Designing a nanobody against a YcnI-like protein

How can a binder grip a surface where greasy and charged groups lie side by side? The site on this YcnI-like domain-containing protein from Betaproteobacteria mixes proline, alanine and tyrosine with lysine and glutamate, across strands and loops. A nanobody has to cover the nonpolar parts without stranding a charge away from water. All structures and outcomes here are model predictions, and real binding may differ.

Target sequence: MIRSAVVLALLAGSAQAHVMLQQKYAPAGSDYKAVFQVAHGCDGAATTGLRVIVPAGVTMAKPAARAGWKLDIETAADQRVTAVRWHGGTLPDTQFDEFAMLLSLPAEAGKLYFKVEQWCGKRKIGWTGIPVAGQAEPEHPAPVLELAPAAGSGHHHH

Starting nanobody: QVQLQESGGGLVQAGGSLRLSCAASGTISDESFMGWYRQAPGKERELVAGIFGVGVEFYADSVKGRFTISRDNAKNTVYLQMNSLKPEDTAVYYCAVVEFDPGVYGDYTIYWGQGTQVTVSS

The two are predicted to dock like this:
């Protein structure tokens, strides 16, 4: 009777493992606190690093300090922050925590995707999937922020 | 193609109330953003209040506590209840519907209403 061992391993998991933004909506061009929620490690292993790629058009990004974690800020040649990495800490799989940064959001409306790399020791999960219309949802979707058009941002470039 | 029909504007004395309505014809996503924008003479168009399909509401600081947005998805209609009106609220008010595409930011479609005048006299 092999029937009872197999079935339940599959249903737990993957949907609850997503890295997500706490607030998924904001006006374009506003100041916004991004809060990335991490509720699971990698197949039971603790999270030891989180790297967030800052999308193009974000003009300021300031990561929150965290006790027990080291913080690296990656910049382009023009000094724009391109990624933020918290590492050297430990978030057990049985615990939830949040990683935050202050952002100045782009002036254009639309969906703003934050590609995130989650490290559990040497293992990495890439939360980098961007949906394509008419196709199945990505297995590891990037957190998304929907930006509504705001005052002063309605002037259109060609 | 989505067309928007606004109603409820007019002349009102300071301290009064108006309720704006905007009905969308055609098909809109339940995930769309619906909002009210206003443009006073000599000023840029600004977001006054907005509501995402999941019910998340946004208000400009100048109207918080006085204006309330609501959305009836069954009727594809958004409402703006405007209480305690001030002369500074005088503007043309525009309804907008925004449909978001799955690309990077800048990938959206916006439909505008024709505008309705709100005039608040002292």
């Amino acid at each position: 009777m092999i029937r009872s061992a197999v079935v339940l391993a599959l249903l737990a998991g993957s949907a609850q493992a997503h890295v997500m933004l706490q607030q998924k909506y904001a006006p374009a061009g506003s100041d916004y606190k991004a809060v990335f929620q991490v509720a699971h490690g990698c197949d039971g292993a603790a999270t030891t690093g989180l790297r967030v790629i800052v999308p193009a058009g974000v003009t300021m990004a300031k990561p929150a300090a965290r006790a027990g974690w080291k913080l690296d800020i990656e910049t382009a040649a023009d000094q724009r922050v391109t990624a933020v990495r918290w590492h050297g800490g430990t978030l057990p799989d049985t615990q939830f925590d949040e990683f935050a940064m202050l952002l100045s959001l782009p002036a254009e409306a639309g969906k703003l995707y934050f590609k995130v790399e989650q490290w559990c020791g040497k293992r990495k999960i890439g939360w980098t999937g961007i949906p394509v219309a008419g196709q199945a949802e990505p297995e590891h979707p990037a957190p998304v922020l929907e930006l509504a058009p705001a005052a002063g941002s309605g002037h259109h470039h060609h | 193609q989505v067309q928007l029909q606004e109603s409820g504007g007019g002349l009102v004395q300071a301290g009064g109330s108006l309720r704006l309505s905007c009905a969308a014809s055609g098909t809109i996503s339940d995930e769309s953003f619906m909002g009210w924008y206003r443009q006073a003479p000599g000023k840029e168009r600004e977001l006054v209040a907005g509501i995402f399909g999941v019910g998340v509401e946004f208000y400009a600081d100048s109207v918080k506590g006085r204006f309330t947005i609501s959305r009836d998805n069954a009727k594809n209609t958004v409402y703006l209840q405007m209480n305690s009106l001030k002369p500074e609220d005088t503007a043309v008010y525009y309804c907008a519907v925004v449909e978001f595409d799955p690309g990077v930011y800048g990938d959206y479609t916006i439909y505008w209403g024709q505008g309705t005048q709100v005039t608040v006299s002292s």

Residues are numbered sequentially along each chain, without an antibody numbering scheme. Mutations are always in the binder, whose three binding loops are CDR1, CDR2 and CDR3. Each round is compared with the parent sequence, the best design so far.

Round 1. Problem: What does p.Phe33Ile/p.Phe52Tyr/p.Phe100Gln/p.Asp107Leu do across the three loops? Solution: The set is computed to be strongly unfavorable. In the parent sequence, Phe33 rests on target Ala148, Phe52 on target Tyr25, Glu146 and Ala148, and Phe100 on target Gly110, Lys111 and Leu147; Asp107 is peripheral. The variant has no reliable placement. Altering so much aromatic packing may be responsible, but no single mutation can be blamed.

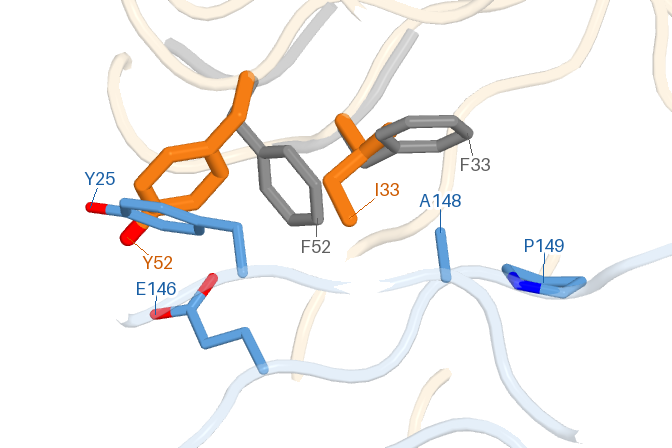
p.Phe52Tyr and p.Phe33Ile laid onto the parent's pose, with old side chains gray, new ones orange, and target Tyr25, Glu146, Ala148 and Pro149 blue. Only one of the repeated predictions is pictured each time, with dashes for its possible hydrogen bonds; the description keeps to bonds found in a majority of the models.

Round 2. Problem: How does p.Val56Lys/p.Phe100Ile/p.Pro102Trp/p.Tyr108Leu fare? Solution: It too is computed to be strongly unfavorable. Originally, Val56 meets target Tyr25, Pro102 meets target Pro131, and Tyr108 hydrogen-bonds to target Glu108. Leucine cannot make that bond, lysine brings charge to a nonpolar contact, and Phe100 loses its ring. With no dependable pose, these remain possible causes.

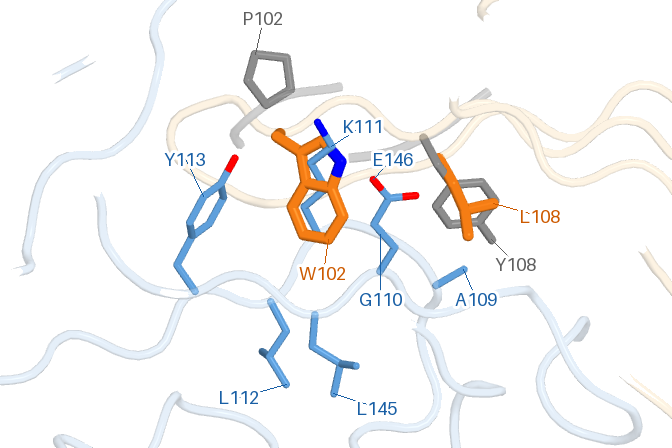
p.Tyr108Leu and p.Pro102Trp laid onto the parent's pose, near target Ala109 to Tyr113, Leu145 and Glu146.

Round 3. Problem: What follows from p.Asp107Ser alone, in CDR3? Solution: This mutation is computed to be favorable and enters the parent sequence. Aspartate and serine both just graze target Ala109, so contacts do not explain the gain. Removing a negative charge in the neighborhood of target Glu108 may help.

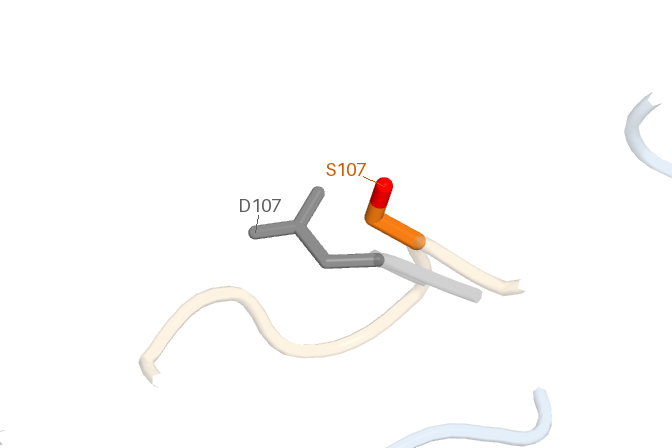
p.Asp107Ser, with no target residue close enough to draw.

Round 4. Problem: What is the effect of p.Gly103Phe/p.Tyr108Glu in CDR3? Solution: The pair is computed to be highly unfavorable. Gly103 makes a backbone hydrogen bond to target Tyr113; Phe103 instead lies against target Pro131, Val132 and Ala133, while binder Pro102 takes up a bond to Tyr113. Replacing Tyr108 removes its hydrogen bond to target Glu108 and its packing on target Pro149. Acid near acid may add to the cost.

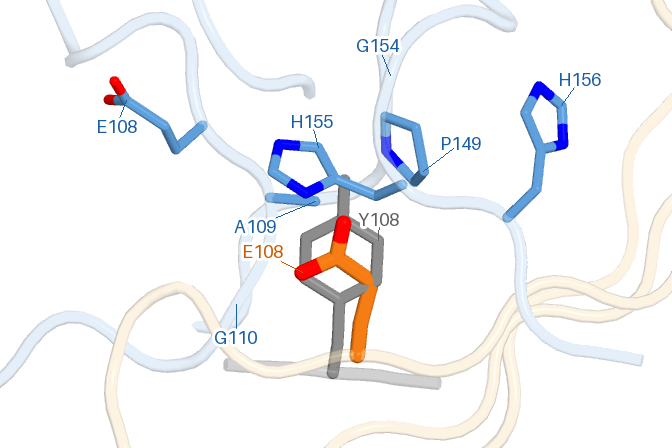
p.Tyr108Glu, with target residues including Glu108, Ala109, Pro149 and His155.

Round 5. Problem: What happens with two leucines in CDR3, p.Phe100Leu/p.Gly106Leu? Solution: The change is computed to be favorable, and both are carried forward. Leu100 keeps target Gly110, Lys111 and Glu146 but gives up Leu147 and Ala148. Gly106 offered a backbone hydrogen bond to target Ala109, whereas Leu106 nestles against target Pro106, Glu108, Gly110 and Leu112. Binder Glu31 also gains a salt bridge to target Lys111. The added nonpolar packing plausibly helps, though neither leucine is tested alone.

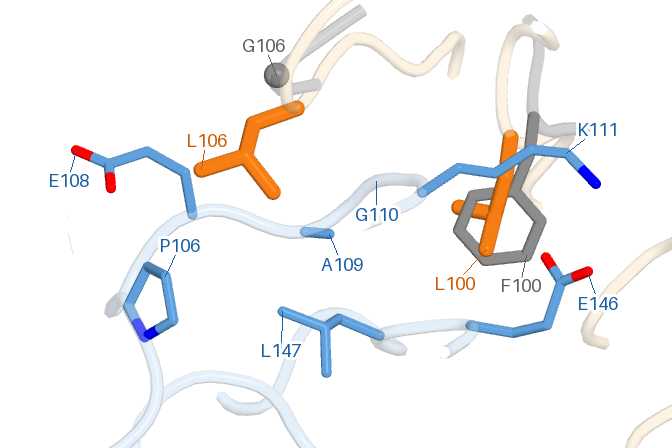
p.Gly106Leu and p.Phe100Leu, with target Pro106, Glu108 to Lys111, Glu146 and Leu147.

Round 6. Problem: How does CDR3 respond to p.Gly103Leu/p.Leu106Gln? Solution: The result is computed to be strongly unfavorable. Leu103 trades glycine's hydrogen bond to target Tyr113 for contact with target Val132 and Ala133. Gln106 retains only target Glu108, and the binder's salt bridge to target Lys111 disappears. A polar amide probably covers target Pro106 and Leu112 poorly, but either mutation could contribute.

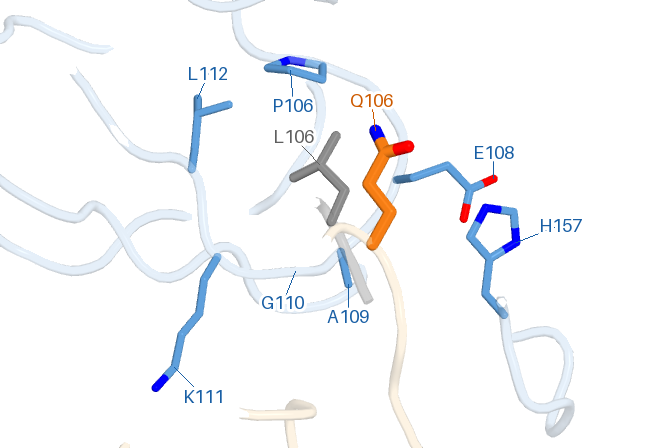
p.Leu106Gln, with target Pro106, Glu108 to Leu112 and His157.

Round 7. Problem: What does p.Phe52Lys/p.Val54Leu do in CDR2? Solution: This combination is computed to be highly unfavorable. Both original residues press on target Tyr25, and Phe52 also covers target Glu146 and Ala148. Lysine could in principle pair with Glu146, yet no credible pose emerges, suggesting that this patch prefers the ring or has little room for leucine.

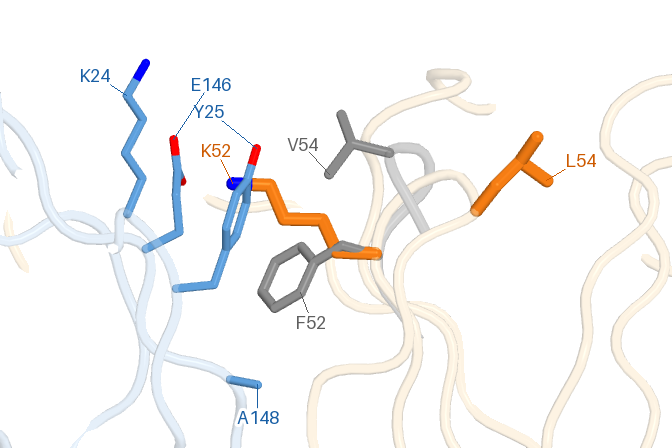
p.Phe52Lys and p.Val54Leu laid onto the parent's pose, near target Lys24, Tyr25, Glu146 and Ala148.

Round 8. Problem: What comes of p.Glu31Asp/p.Val98Thr/p.Pro102Ala/p.Val104Glu, in CDR1 and CDR3? Solution: Together they are computed to be favorable, and all join the parent sequence. Asp31 preserves the salt bridge to target Lys111, still near the like charge of target Glu146, and Thr98 stays on target Pro149. Ala102 meets target Tyr113, where proline met Lys111. Val104 hardly reached the target, but Glu104 forms a salt bridge with target Lys115. These gains may outweigh the framework's lost hydrogen bonds to target Pro149, Ala150 and Gly152; credit belongs to the set.

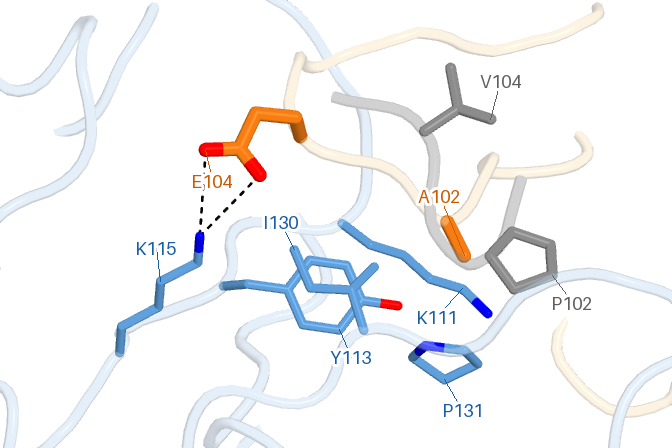
p.Pro102Ala and p.Val104Glu, with target Lys111, Tyr113, Lys115, Ile130 and Pro131.

Round 9. Problem: What does p.Asp101Pro do within CDR3? Solution: Proline here is computed to be unfavorable. Either residue only brushes target Lys111, but the neighbors change: Ala102 leaves target Tyr113 and Glu104 loses target Lys115, while Tyr105 finds target Pro55 and Ala56. Proline's restricted backbone probably reshapes the loop.

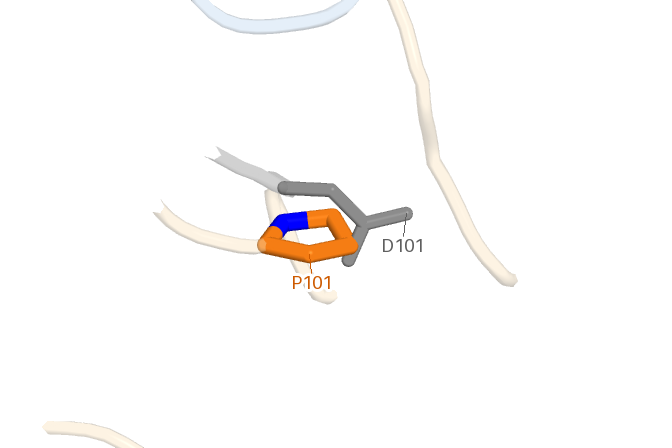
p.Asp101Pro, with no target residue close enough to draw.

Round 10. Problem: How does p.Phe58Trp/p.Leu106Glu, spanning CDR2 and CDR3, compare? Solution: It is computed to be strongly unfavorable. The binder shifts. Phe58 spanned target Tyr25, Ala26, Pro27 and Ala148, but the larger Trp58 holds only Pro27. Glu106 scarcely reaches target Gly110, abandoning leucine's broad packing. A carboxylate seems ill suited to a greasy patch beside target Glu108, although tryptophan may share the blame.

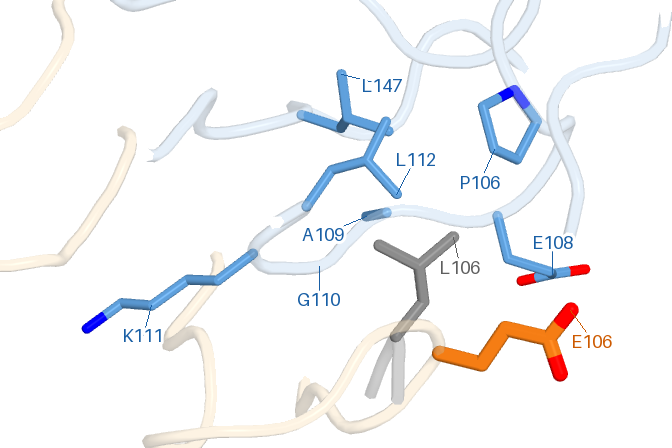
p.Leu106Glu, with target Pro106, Glu108 to Leu112 and Leu147.

Round 11. Problem: What is the outcome of p.Phe33Gly/p.Thr98Asp/p.Leu106Glu/p.Ser107Glu? Solution: The set is computed to be highly unfavorable, and the model cannot settle on a pose. Glycine removes the ring lying on target Ala148 and Pro149. Acids replace Thr98 on target Pro149, Leu106 on target Leu112, and Ser107 near target Glu108. Lost packing and charge repulsion are both plausible causes.

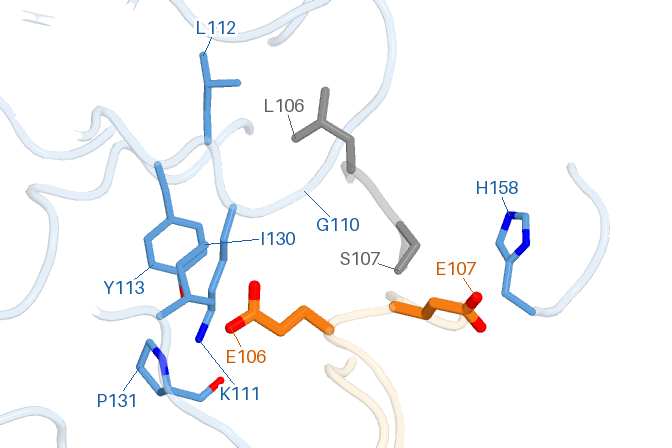
p.Leu106Glu and p.Ser107Glu laid onto the parent's pose, near target residues including Gly110 to Tyr113, Ile130 and Pro131.

Round 12. Problem: What results from p.Phe52Arg/p.Leu100Tyr/p.Gly103Arg/p.Ile110Thr? Solution: Strongly unfavorable is the computed verdict, with no trustworthy pose. Arginine replaces the Phe52 ring on target Tyr25, and also Gly103, which skirts target Lys111, Tyr113 and Ile130. Tyrosine adds bulk where Leu100 meets target Ala109 to Lys111; Ile110 has no stable contact. Misplaced positive charge may matter, but the effects cannot be separated.

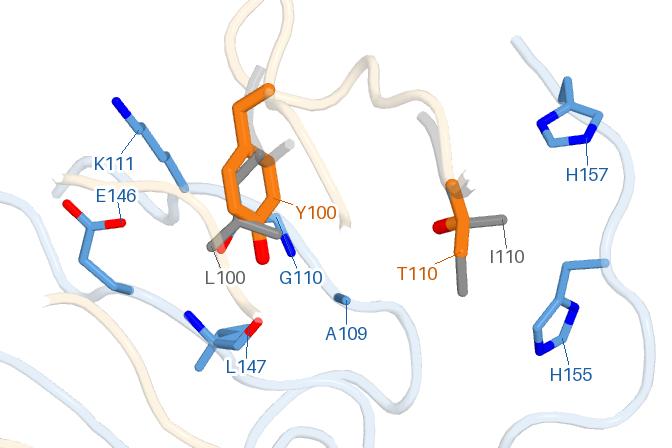
p.Leu100Tyr and p.Ile110Thr laid onto the parent's pose, near target residues including Ala109 to Lys111, Glu146 and Leu147.

Round 13. Problem: How does the interface respond to p.Phe58Ile/p.Leu106Ser/p.Ser107Val/p.Tyr108Leu? Solution: These mutations are computed to be highly unfavorable. The binder moves, leaving Ile58 only glancing contact with target Pro27 and Ala148. Ser106 and Val107 have no lasting partners, Leu108 slides from target Glu108 and Ala109 to Ala109 and Gly110, and Asp31 loses target Lys111. Shrinking Phe58 and Leu106 together likely removes too much packing.

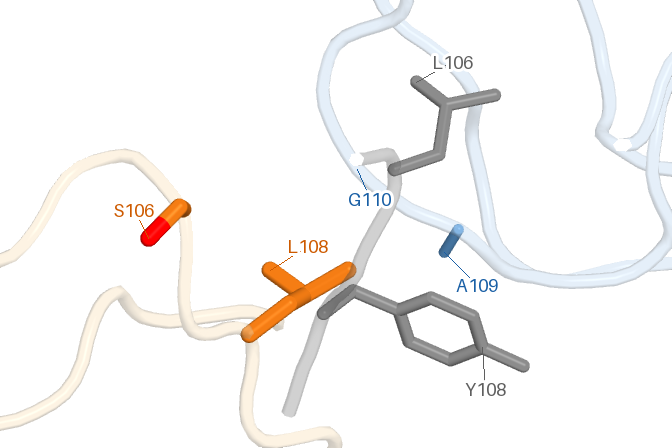
p.Leu106Ser and p.Tyr108Leu, with the old binder laid onto the new pose, near target Ala109 and Gly110.

Round 14. Problem: What does p.Leu100Pro do on its own? Solution: The mutation is computed to be strongly unfavorable. Leucine touches target Ala109, Gly110, Lys111 and Glu146; proline keeps only Lys111. The pose changes, separating Ala102 from target Tyr113 and Glu104 from target Lys115. Proline probably both shortens the reach and distorts CDR3.

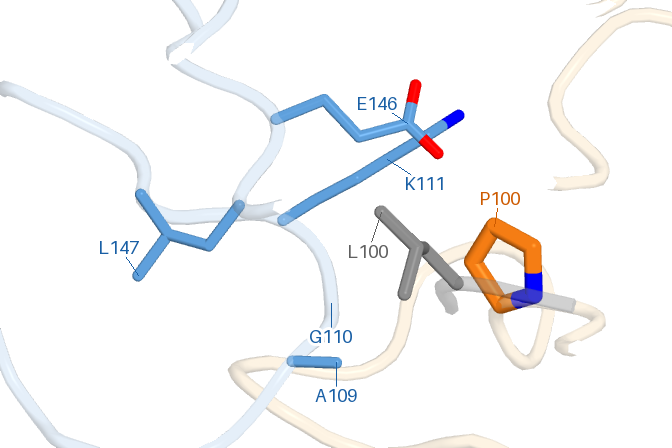
p.Leu100Pro, with target Ala109 to Lys111, Glu146 and Leu147.

Round 15. Problem: What does p.Ile110Asp do in CDR3? Solution: It is computed to be about neutral, and the parent sequence stands. Ile110 touched target Pro149 in the starting design, but now neither it nor aspartate has a persistent partner, which may explain why a charge is tolerated.

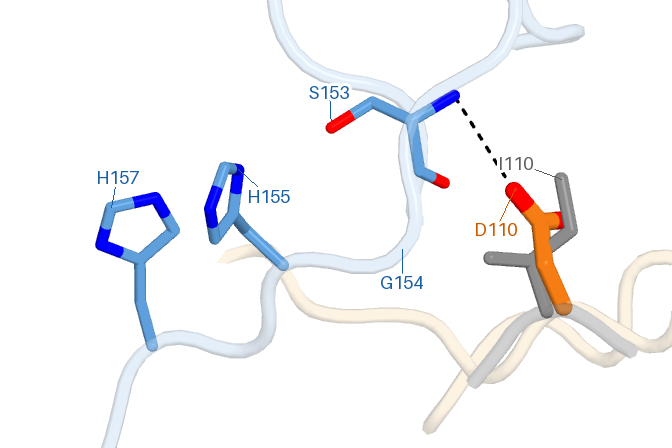
p.Ile110Asp, with target Ser153, Gly154, His155 and His157.

The best design overall comes from round 8 and carries p.Glu31Asp/p.Val98Thr/p.Phe100Leu/p.Pro102Ala/p.Val104Glu/p.Gly106Leu/p.Asp107Ser. It is computed to be far more favorable than the start, with a confidently predicted interface.

Final nanobody: QVQLQESGGGLVQAGGSLRLSCAASGTISDDSFMGWYRQAPGKERELVAGIFGVGVEFYADSVKGRFTISRDNAKNTVYLQMNSLKPEDTAVYYCAVTELDAGEYLSYTIYWGQGTQVTVSS

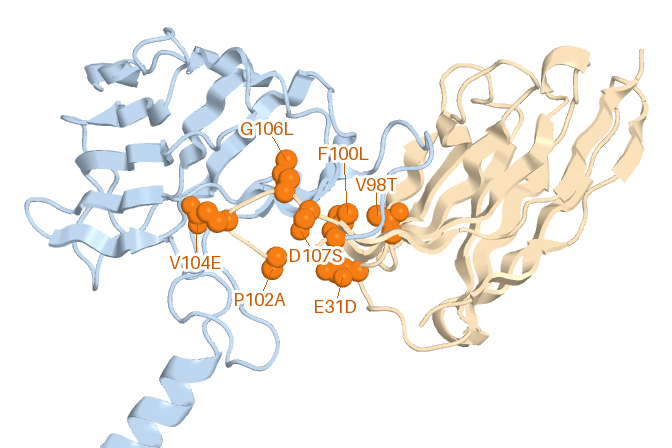
The whole final complex, with the target pale blue, the binder pale orange, and side chains that differ from the start as orange spheres.

What does this target want? The predictions favor nonpolar cover in two regions. Over target Tyr25 to Pro27, Ala148 and Pro149, keep binder Phe33, Phe52 and Phe58, supported by Val54, Val56 and Thr98. Around target Pro106 to Leu112, use leucine at binder positions 100 and 106, with Tyr108 alongside. The favored design also sets acidic Asp31 and Glu104 against target Lys111 and Lys115, small Ala102 against target Tyr113, and neutral serine at binder position 107.

The predictions argue against proline at binder positions 100 and 101. Less certainly, because these mutations come only in groups, they disfavor polar or charged replacements for Leu106, positive charge in place of Phe52, bulk in place of Gly103, and the loss of the Phe33, Phe58 or Tyr108 side chains.